# Side-chain swaps in a nanobody against an EthD domain protein

The target is an EthD domain-containing protein from Pseudomonadota.

Target sequence: MYMVAFCYPNGEARKFDYEHLVNRHLPLGVGLTHKHLEIKPLKIVAYFPVHGPNNKEDSSPYSAITNVYFEKKEEAEKFLGLFDVEEAARLLSEDFPNYTPGPPSVLMARVTEITDMDALVDQFVQTQ

Starting nanobody (both chains are numbered sequentially, not by an antibody scheme): QVKLEESGGGLVQAGGSLRLSCAASGSLSRFFWVGWFRQAPGKEREFVADIAKSERVKYYADSVKGRFTIYRDNYKNTVYLQMNSLKPEDTAVYYCNAHSMREAKTYWGQGTQVTVSS

Computed backbone of the complex, before any changes:
Amino acid sequence: MYMVAFCYPNGEARKFDYEHLVNRHLPLGVGLTHKHLEIKPLKIVAYFPVHGPNNKEDSSPYSAITNVYFEKKEEAEKFLGLFDVEEAARLLSEDFPNYTPGPPSVLMARVTEITDMDALVDQFVQTQ
Amino acid sequence: QVKLEESGGGLVQAGGSLRLSCAASGSLSRFFWVGWFRQAPGKEREFVADIAKSERVKYYADSVKGRFTIYRDNYKNTVYLQMNSLKPEDTAVYYCNAHSMREAKTYWGQGTQVTVSS
Repeated sequence: MYMVAFCYPNGEARKFDYEHLVNRHLPLGVGLTHKHLEIKPLKIVAYFPVHGPNNKEDSSPYSAITNVYFEKKEEAEKFLGLFDVEEAARLLSEDFPNYTPGPPSVLMARVTEITDMDALVDQFVQTQ
Repeated sequence: QVKLEESGGGLVQAGGSLRLSCAASGSLSRFFWVGWFRQAPGKEREFVADIAKSERVKYYADSVKGRFTIYRDNYKNTVYLQMNSLKPEDTAVYYCNAHSMREAKTYWGQGTQVTVSS
């Protein structure tokens, strides 16, 4: 499993619009991905930081992070090419000012899920 | 390998103007966002302006809105920052950057010094 992360910058003067992302931008992005690339993400997970580590004016370096998941590496690589499609690049970039204080940073990663915490605890106990 | 080279920095009196240029060694059209950051001594690098590939979407930091204008010339592979009504607070090293969505990668220039005297 592979994912593409969009890391939106922090903006002290402008606030990130979470409702616009979820209700407007994500349907636009998935729709354009399906229309032009004939693929769909497996899922999208959005992270909205609630405060910094010390619960004060310290802020996350990011206003939001959205992780877009694909089964295969080739699908994730194809998805990165969406921004070379004229219609998609135009419509997506024109929507960014409606919800984000700045353009997102992008990365692609291989995904490993670790879900059995009891097994990890058991491994620790066995080495004590 | 893409190289970004800034020019146009220098010393200017407050209220003056400068135009920064950033020349790309390859095709500028490969980059979805191209823009400028700045770093004053002892401070963190801060965002100044970005322009999208379509040239119609621009972002400015609040501190520079109305004074700075970003534009790109994909034909010349160059991004410009027109800086008007300069203030001493604008004194910094200005860095060009370019982001390729396809590569998921950001490229940085070496920086150009801007000094605004009162």

Every structure and outcome here is computed, so effects on binding are predictions, not measurements.

## S54->K, Y59->W and A104->P

What happens when three binder residues change at once? In CDR2, S54 grazes the target's S93, while Y59 lies against target F96, P97 and P101 to P103 and hydrogen-bonds to F96's backbone. In CDR3, A104 rests on target V106 and L107.

The variant ranks lower than the start, which remains the working design. Its position on the target is too uncertain to reveal new contacts or single out a swap.

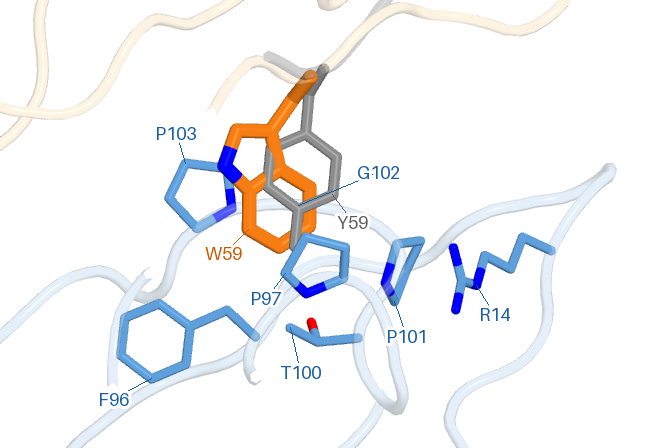
Y59->W near target F96, P97 and P101 to P103, with the old side chain gray, the new one orange and target residues blue. Each close-up shows one of several predicted models, with close polar atoms joined by dashes; a bond that most other predictions lack is treated as absent in the text.

## F32->S and A52->H

How does the binder take a smaller residue in CDR1 and a larger one in CDR2? F32 sits against target F83, A89, S93 and F96, and A52 brushes S93.

This pair ranks lower, with no reliable placement. Serine may give up useful hydrophobic contact, or histidine may crowd its site.

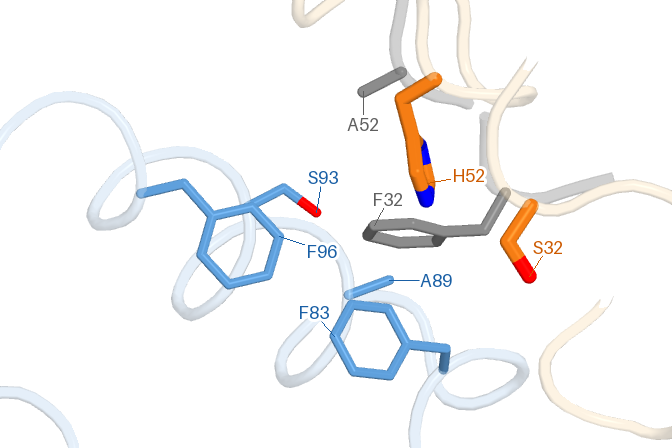
F32->S and A52->H beside target F83, A89, S93 and F96.

## R56->L

What does leucine do in place of a charge? R56, in CDR2, forms a salt bridge with target E94 but also lies near the positive R90.

The design ranks lower and cannot be placed with confidence. Leucine offers E94 no polar partner, which may cost more than removing the repulsion gains.

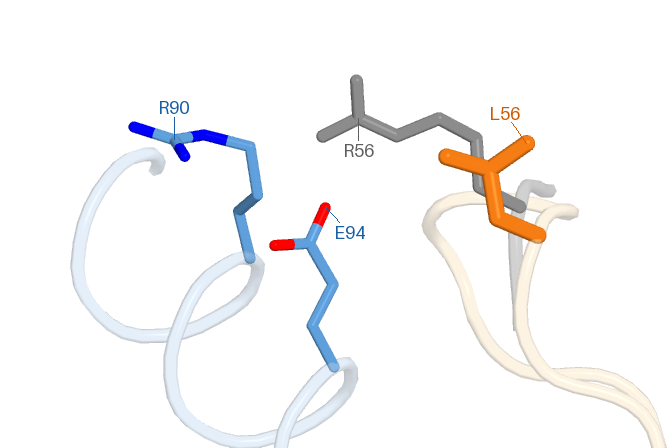
R56->L near target R90 and E94.

## H99->F and R102->S

What comes of making CDR3 less polar? H99 only skims target V106, while R102 forms a salt bridge with target D84.

Again the result ranks lower, and the binding geometry is uncertain. Either swap could be responsible.

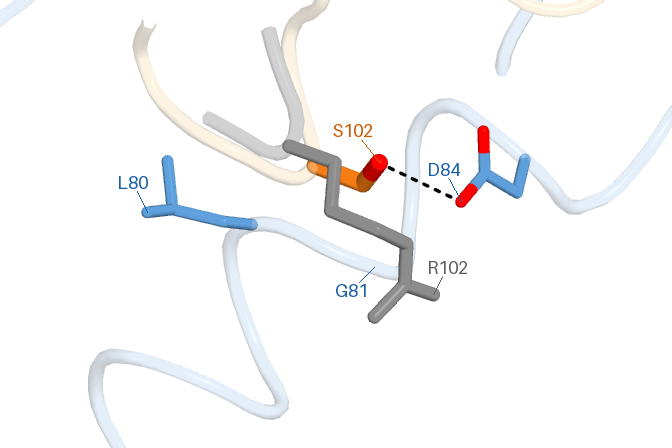
R102->S near target L80, G81 and D84.

## H99->Q

How does glutamine compare with the histidine that skims target V106?

It ranks far higher and becomes the working design. Q99 hydrogen-bonds to the backbone of target P104, and binder Y59 gains a bond to the backbone of target T100. A flexible, neutral amide can probably reach backbone atoms that the rigid histidine ring cannot.

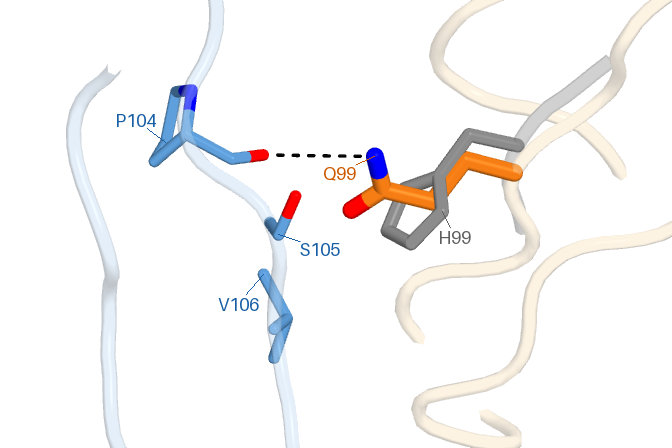
H99->Q beside target P104, S105 and V106.

## V57->I

What difference does one extra carbon make? V57, in CDR2, nestles against target S93, E94 and P97.

A large one: the variant ranks far lower. I57 keeps S93 and E94 but loses P97. Binder A104 gains target L80, but binder K53 loses a salt bridge to D84 and Y59 its bond to T100. The larger side chain may be nudging the whole binder out of register.

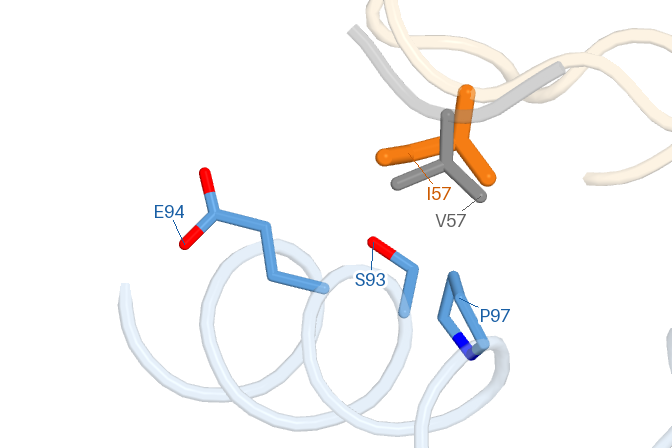
V57->I against target S93, E94 and P97.

## Q99->L

What if leucine replaces the binder's Q99, which bonds to the backbone of target P104?

Leucine ranks lower, so glutamine stays. L99 leans on target V106 and binder M101 reaches target F6, but the hydrogen bond is gone. Polar contact seems worth more here than added hydrophobic surface.

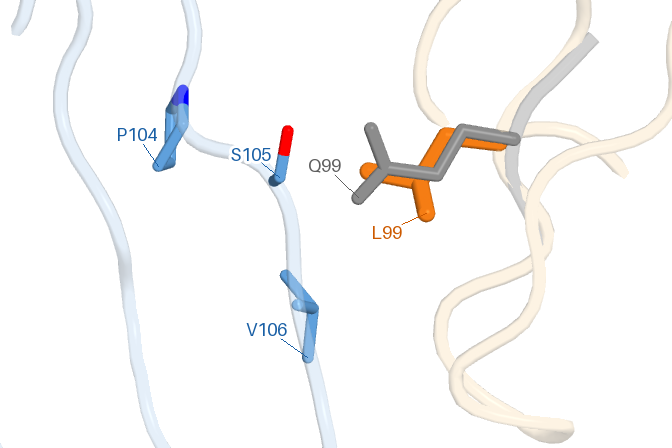
Q99->L beside target P104, S105 and V106.

## A52->N, S54->F and R56->T

How does a remodelled CDR2 fare? A52 and S54 make only glancing contact with target S93, and R56 has its salt bridge to E94.

The trio ranks higher and is carried forward. N52 hydrogen-bonds to S93, F54 covers target E86, A89 and R90, and T56 both touches and hydrogen-bonds to E94. Binder A104 gains target L80, while the binder's F32, K53 and V57 lose target F96, D84 and S93, respectively. Fuller coverage of this helical surface probably outweighs the losses, though no single swap can take the credit.

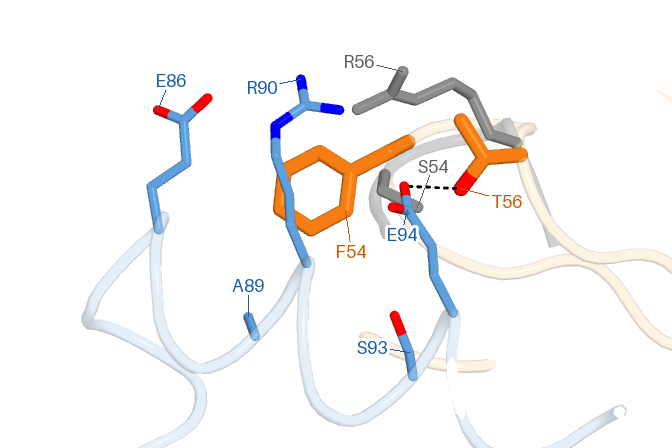
S54->F and R56->T along target E86, A89, R90, S93 and E94.

## F32->Y, D50->L and T56->A

What follows from changes across CDR1 and CDR2? F32 contacts target F83, A89 and S93, D50 grazes P103, and T56 bonds to E94.

The combination ranks far lower. L50 and binder F47 settle against P103 and K53 regains D84, but Y32 keeps only F83 and A56 has no lasting contact. Binder F54 and V57 also lose target R90 and P97. A loosened hold on the helical surface is the likely cost.

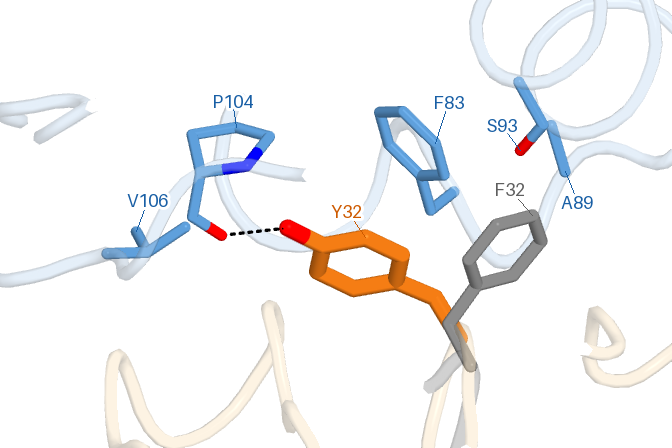
F32->Y among target F83, A89, S93, P104 and V106.

## A104->P

What does proline do here on its own? The binder's A104 now touches target L80, V106 and L107.

It ranks far lower. The proline only brushes V106, and binder Q99 loses its bond to the target's P104. Proline restricts the backbone and lacks an amide hydrogen, so it may distort CDR3 where it meets the target's strand.

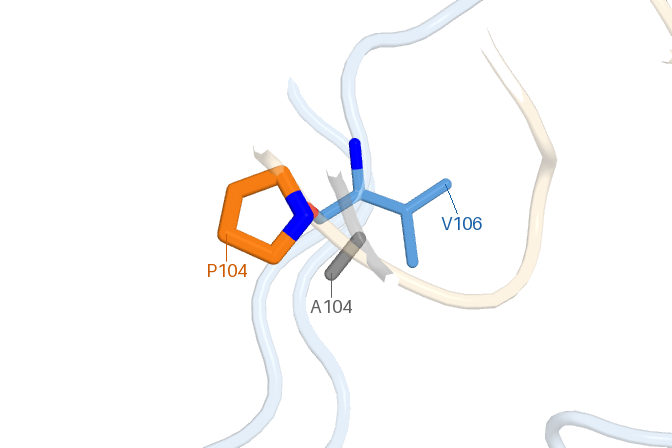
A104->P near target V106, with the old binder laid onto the new pose.

## F32->L and W33->F

What if two CDR1 residues shrink but stay hydrophobic? F32 meets target F83, A89 and S93, and W33 meets F96 and P103.

The pair ranks higher, giving a new working design. L32 keeps all three neighbours, and F33 adds S93 to those the tryptophan had, although binder A104 lets go of target L80. The slimmer side chains may fit together better, but their separate contributions are unknown.

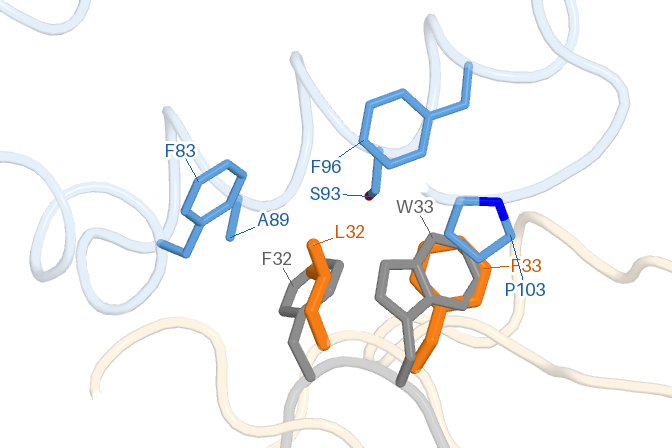
F32->L and W33->F against target F83, A89, S93, F96 and P103.

## M101->F

How does a ring compare with CDR3's M101, which lies against target F83 and V106?

The two rank about the same, and methionine stays. F101 keeps both contacts and adds target F6, F96 and P104. Evidently, touching more residues need not improve predicted binding.

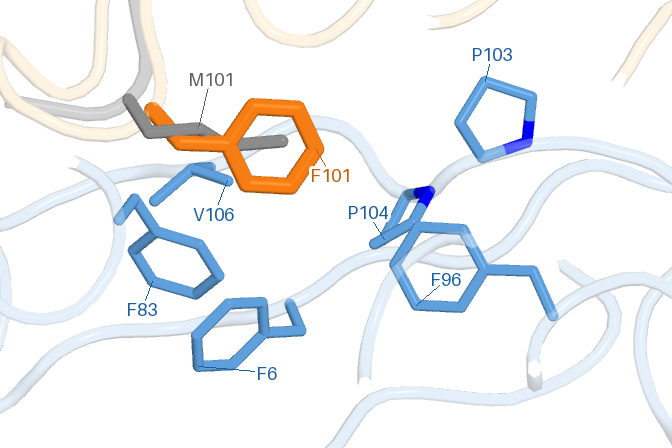
M101->F among target F6, F83, F96, P104 and V106.

## V34->A

Does it matter if CDR1's V34, which has no lasting target contact, is trimmed?

The ranking is essentially unchanged, and the swap is not kept. A34 also stays clear of the target, consistent with a position outside the interface.

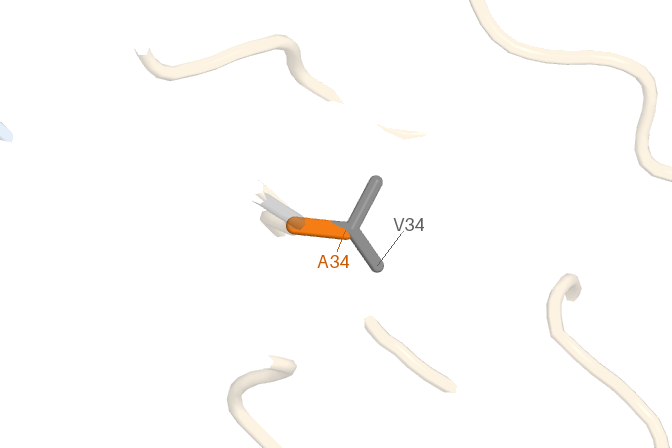
V34->A, with no target residue close enough to draw.

## F54->S, E55->G and Q99->K

What do two smaller CDR2 residues and a CDR3 lysine bring? F54 covers target E86, A89 and R90, and E55 has no regular partner. Q99 by now only skims target P104 to V106.

Together they rank lower. S54 merely grazes E94, G55 stays out of contact, and K99 rests on P103. Binder L32 gains target F96 and K53 bonds to the backbone of F83, but these apparently do not make up for the missing ring or glutamine.

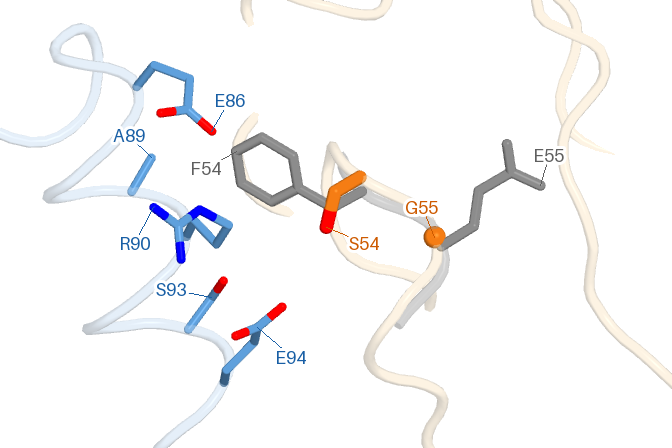
F54->S and E55->G near target E86, A89, R90, S93 and E94.

## D50->H and R102->V

How much do two binder charges matter? D50 sits against target P103, and R102 pairs with D84.

Replacing them leaves the design ranked about level, so neither swap is adopted. H50 still touches P103, V102 lies against F83 and D84, and binder M101 gains target P104. Close packing may stand in for the salt bridge.

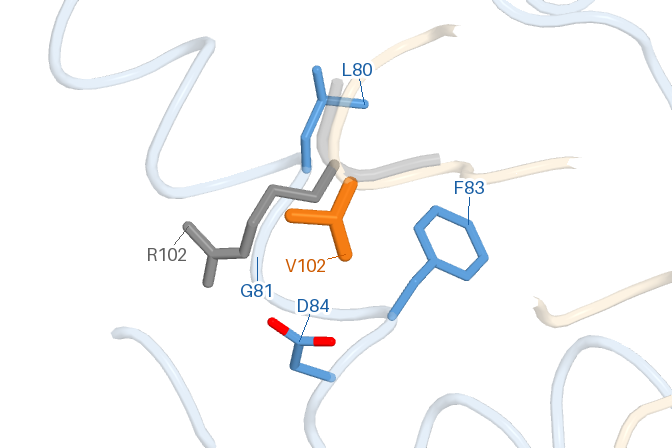
R102->V beside target L80, G81, F83 and D84.

## D50->T, N52->T and R102->S

And what about small hydroxyl side chains? D50 touches target P103, N52 hydrogen-bonds to S93, and R102 pairs with D84.

This set also ranks about the same and is not kept. T50 holds P103 and S102 hydrogen-bonds to D84, while T52 just brushes S93. Binder D62 bonds to target A13's backbone and M101 gains P104, but L32 loses A89 and F33 loses S93. The gains and losses seem to cancel.

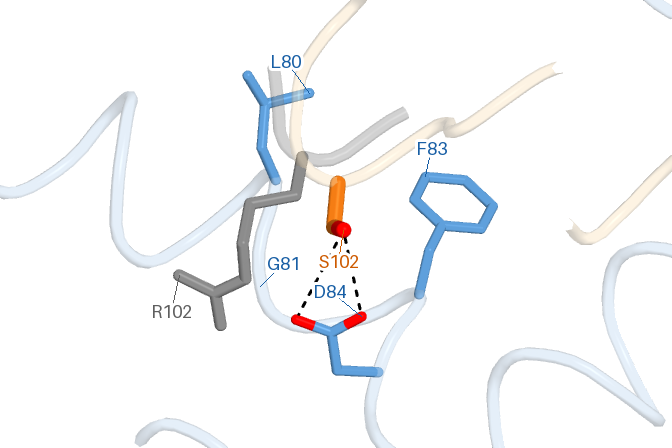
R102->S near target L80, G81, F83 and D84.

## L32->Y, R102->D and A104->R

What happens with a tyrosine in CDR1 and rearranged charges in CDR3? L32 contacts target F83, A89 and S93, R102 pairs with D84, and A104 rests on V106 and L107.

The variant ranks lower. Y32 shifts to F83 and F96 and bonds to target P104's backbone, while binder F33 loses S93. R104 forms a salt bridge with target E77, but D102, now against L80, sits near that same negative charge. Binder M101 gains target F6, F79 and L80. CDR3 appears to have moved, and the repulsion and lost contacts may outweigh the new ones.

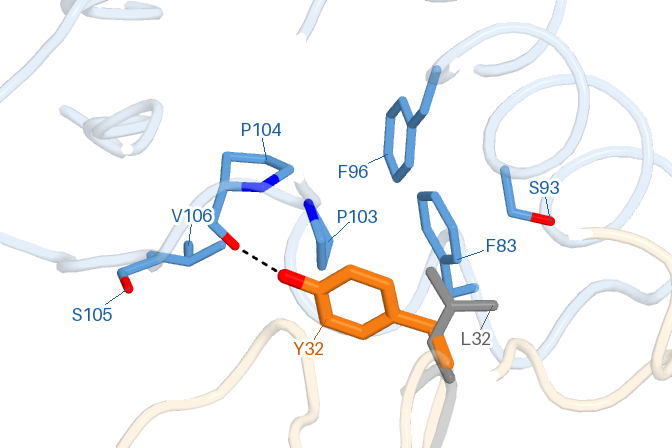
L32->Y among target F83, S93, F96 and P103 to V106.

## F54->S, Q99->E and T106->S

How do two serines and a glutamate fare? F54 covers target E86, A89 and R90, and Q99 skims target P104 to V106. The binder's T106, in CDR3, has no lasting contact.

This design ranks lower. S54 grazes E94, E99 grazes target S105, and S106 stays away, while binder K53 bonds to F83's backbone. Losing the ring is a plausible cause, but both rounds that remove it also change Q99.

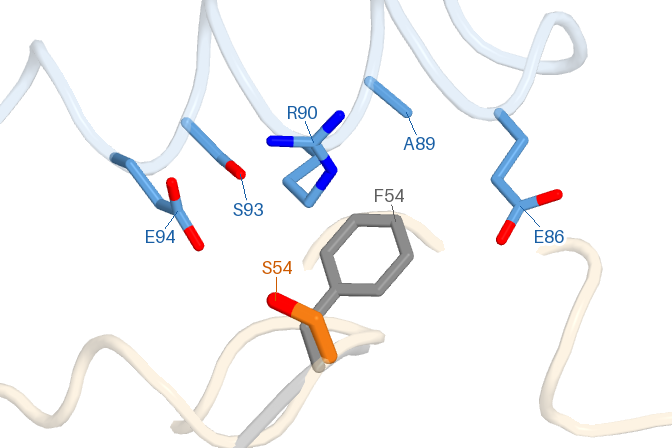
F54->S near target E86, A89, R90, S93 and E94.

## What this target wants

The best design carries F32->L, W33->F, A52->N, S54->F, R56->T and H99->Q. It ranks far higher than the start, with a confidently predicted interface.

Final sequence: QVKLEESGGGLVQAGGSLRLSCAASGSLSRFLFVGWFRQAPGKEREFVADINKFETVKYYADSVKGRFTIYRDNYKNTVYLQMNSLKPEDTAVYYCNAQSMREAKTYWGQGTQVTVSS

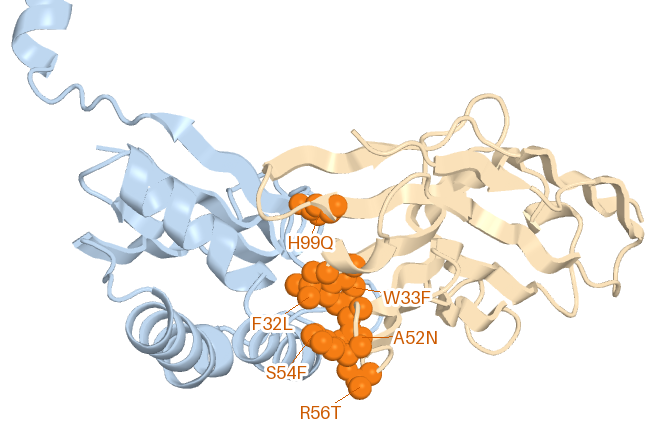
The final complex, with the target pale blue, the binder pale orange and side chains that differ from the start as orange spheres.

The predictions favor hydrophobic cover for the target's helical surface. Binder L32 and F33 span F83, A89, S93 and F96, F54 lies over E86, A89 and R90, and a compact V57 fits against E94 and P97. Neutral hydrogen-bonding side chains, N52 and T56, suit the target's S93 and E94.

Along the target's loop and strand from T100 to L107, the favored binder residues are Y59, a large hydrophobic residue at 101 and a small alanine at 104. Glutamine at 99 gives the clearest single gain, even though its hydrogen bond does not persist in the final model. Positions 34, 50 and 102 look more tolerant.

The predictions argue against isoleucine at 57, proline at 104, and leucine at 56 or 99, each of which ranks lower on its own. Tyrosine or serine at 32, a return to serine at 54, a charge at 99 and aspartate at 102 also look unfavorable, though these appear only alongside other swaps.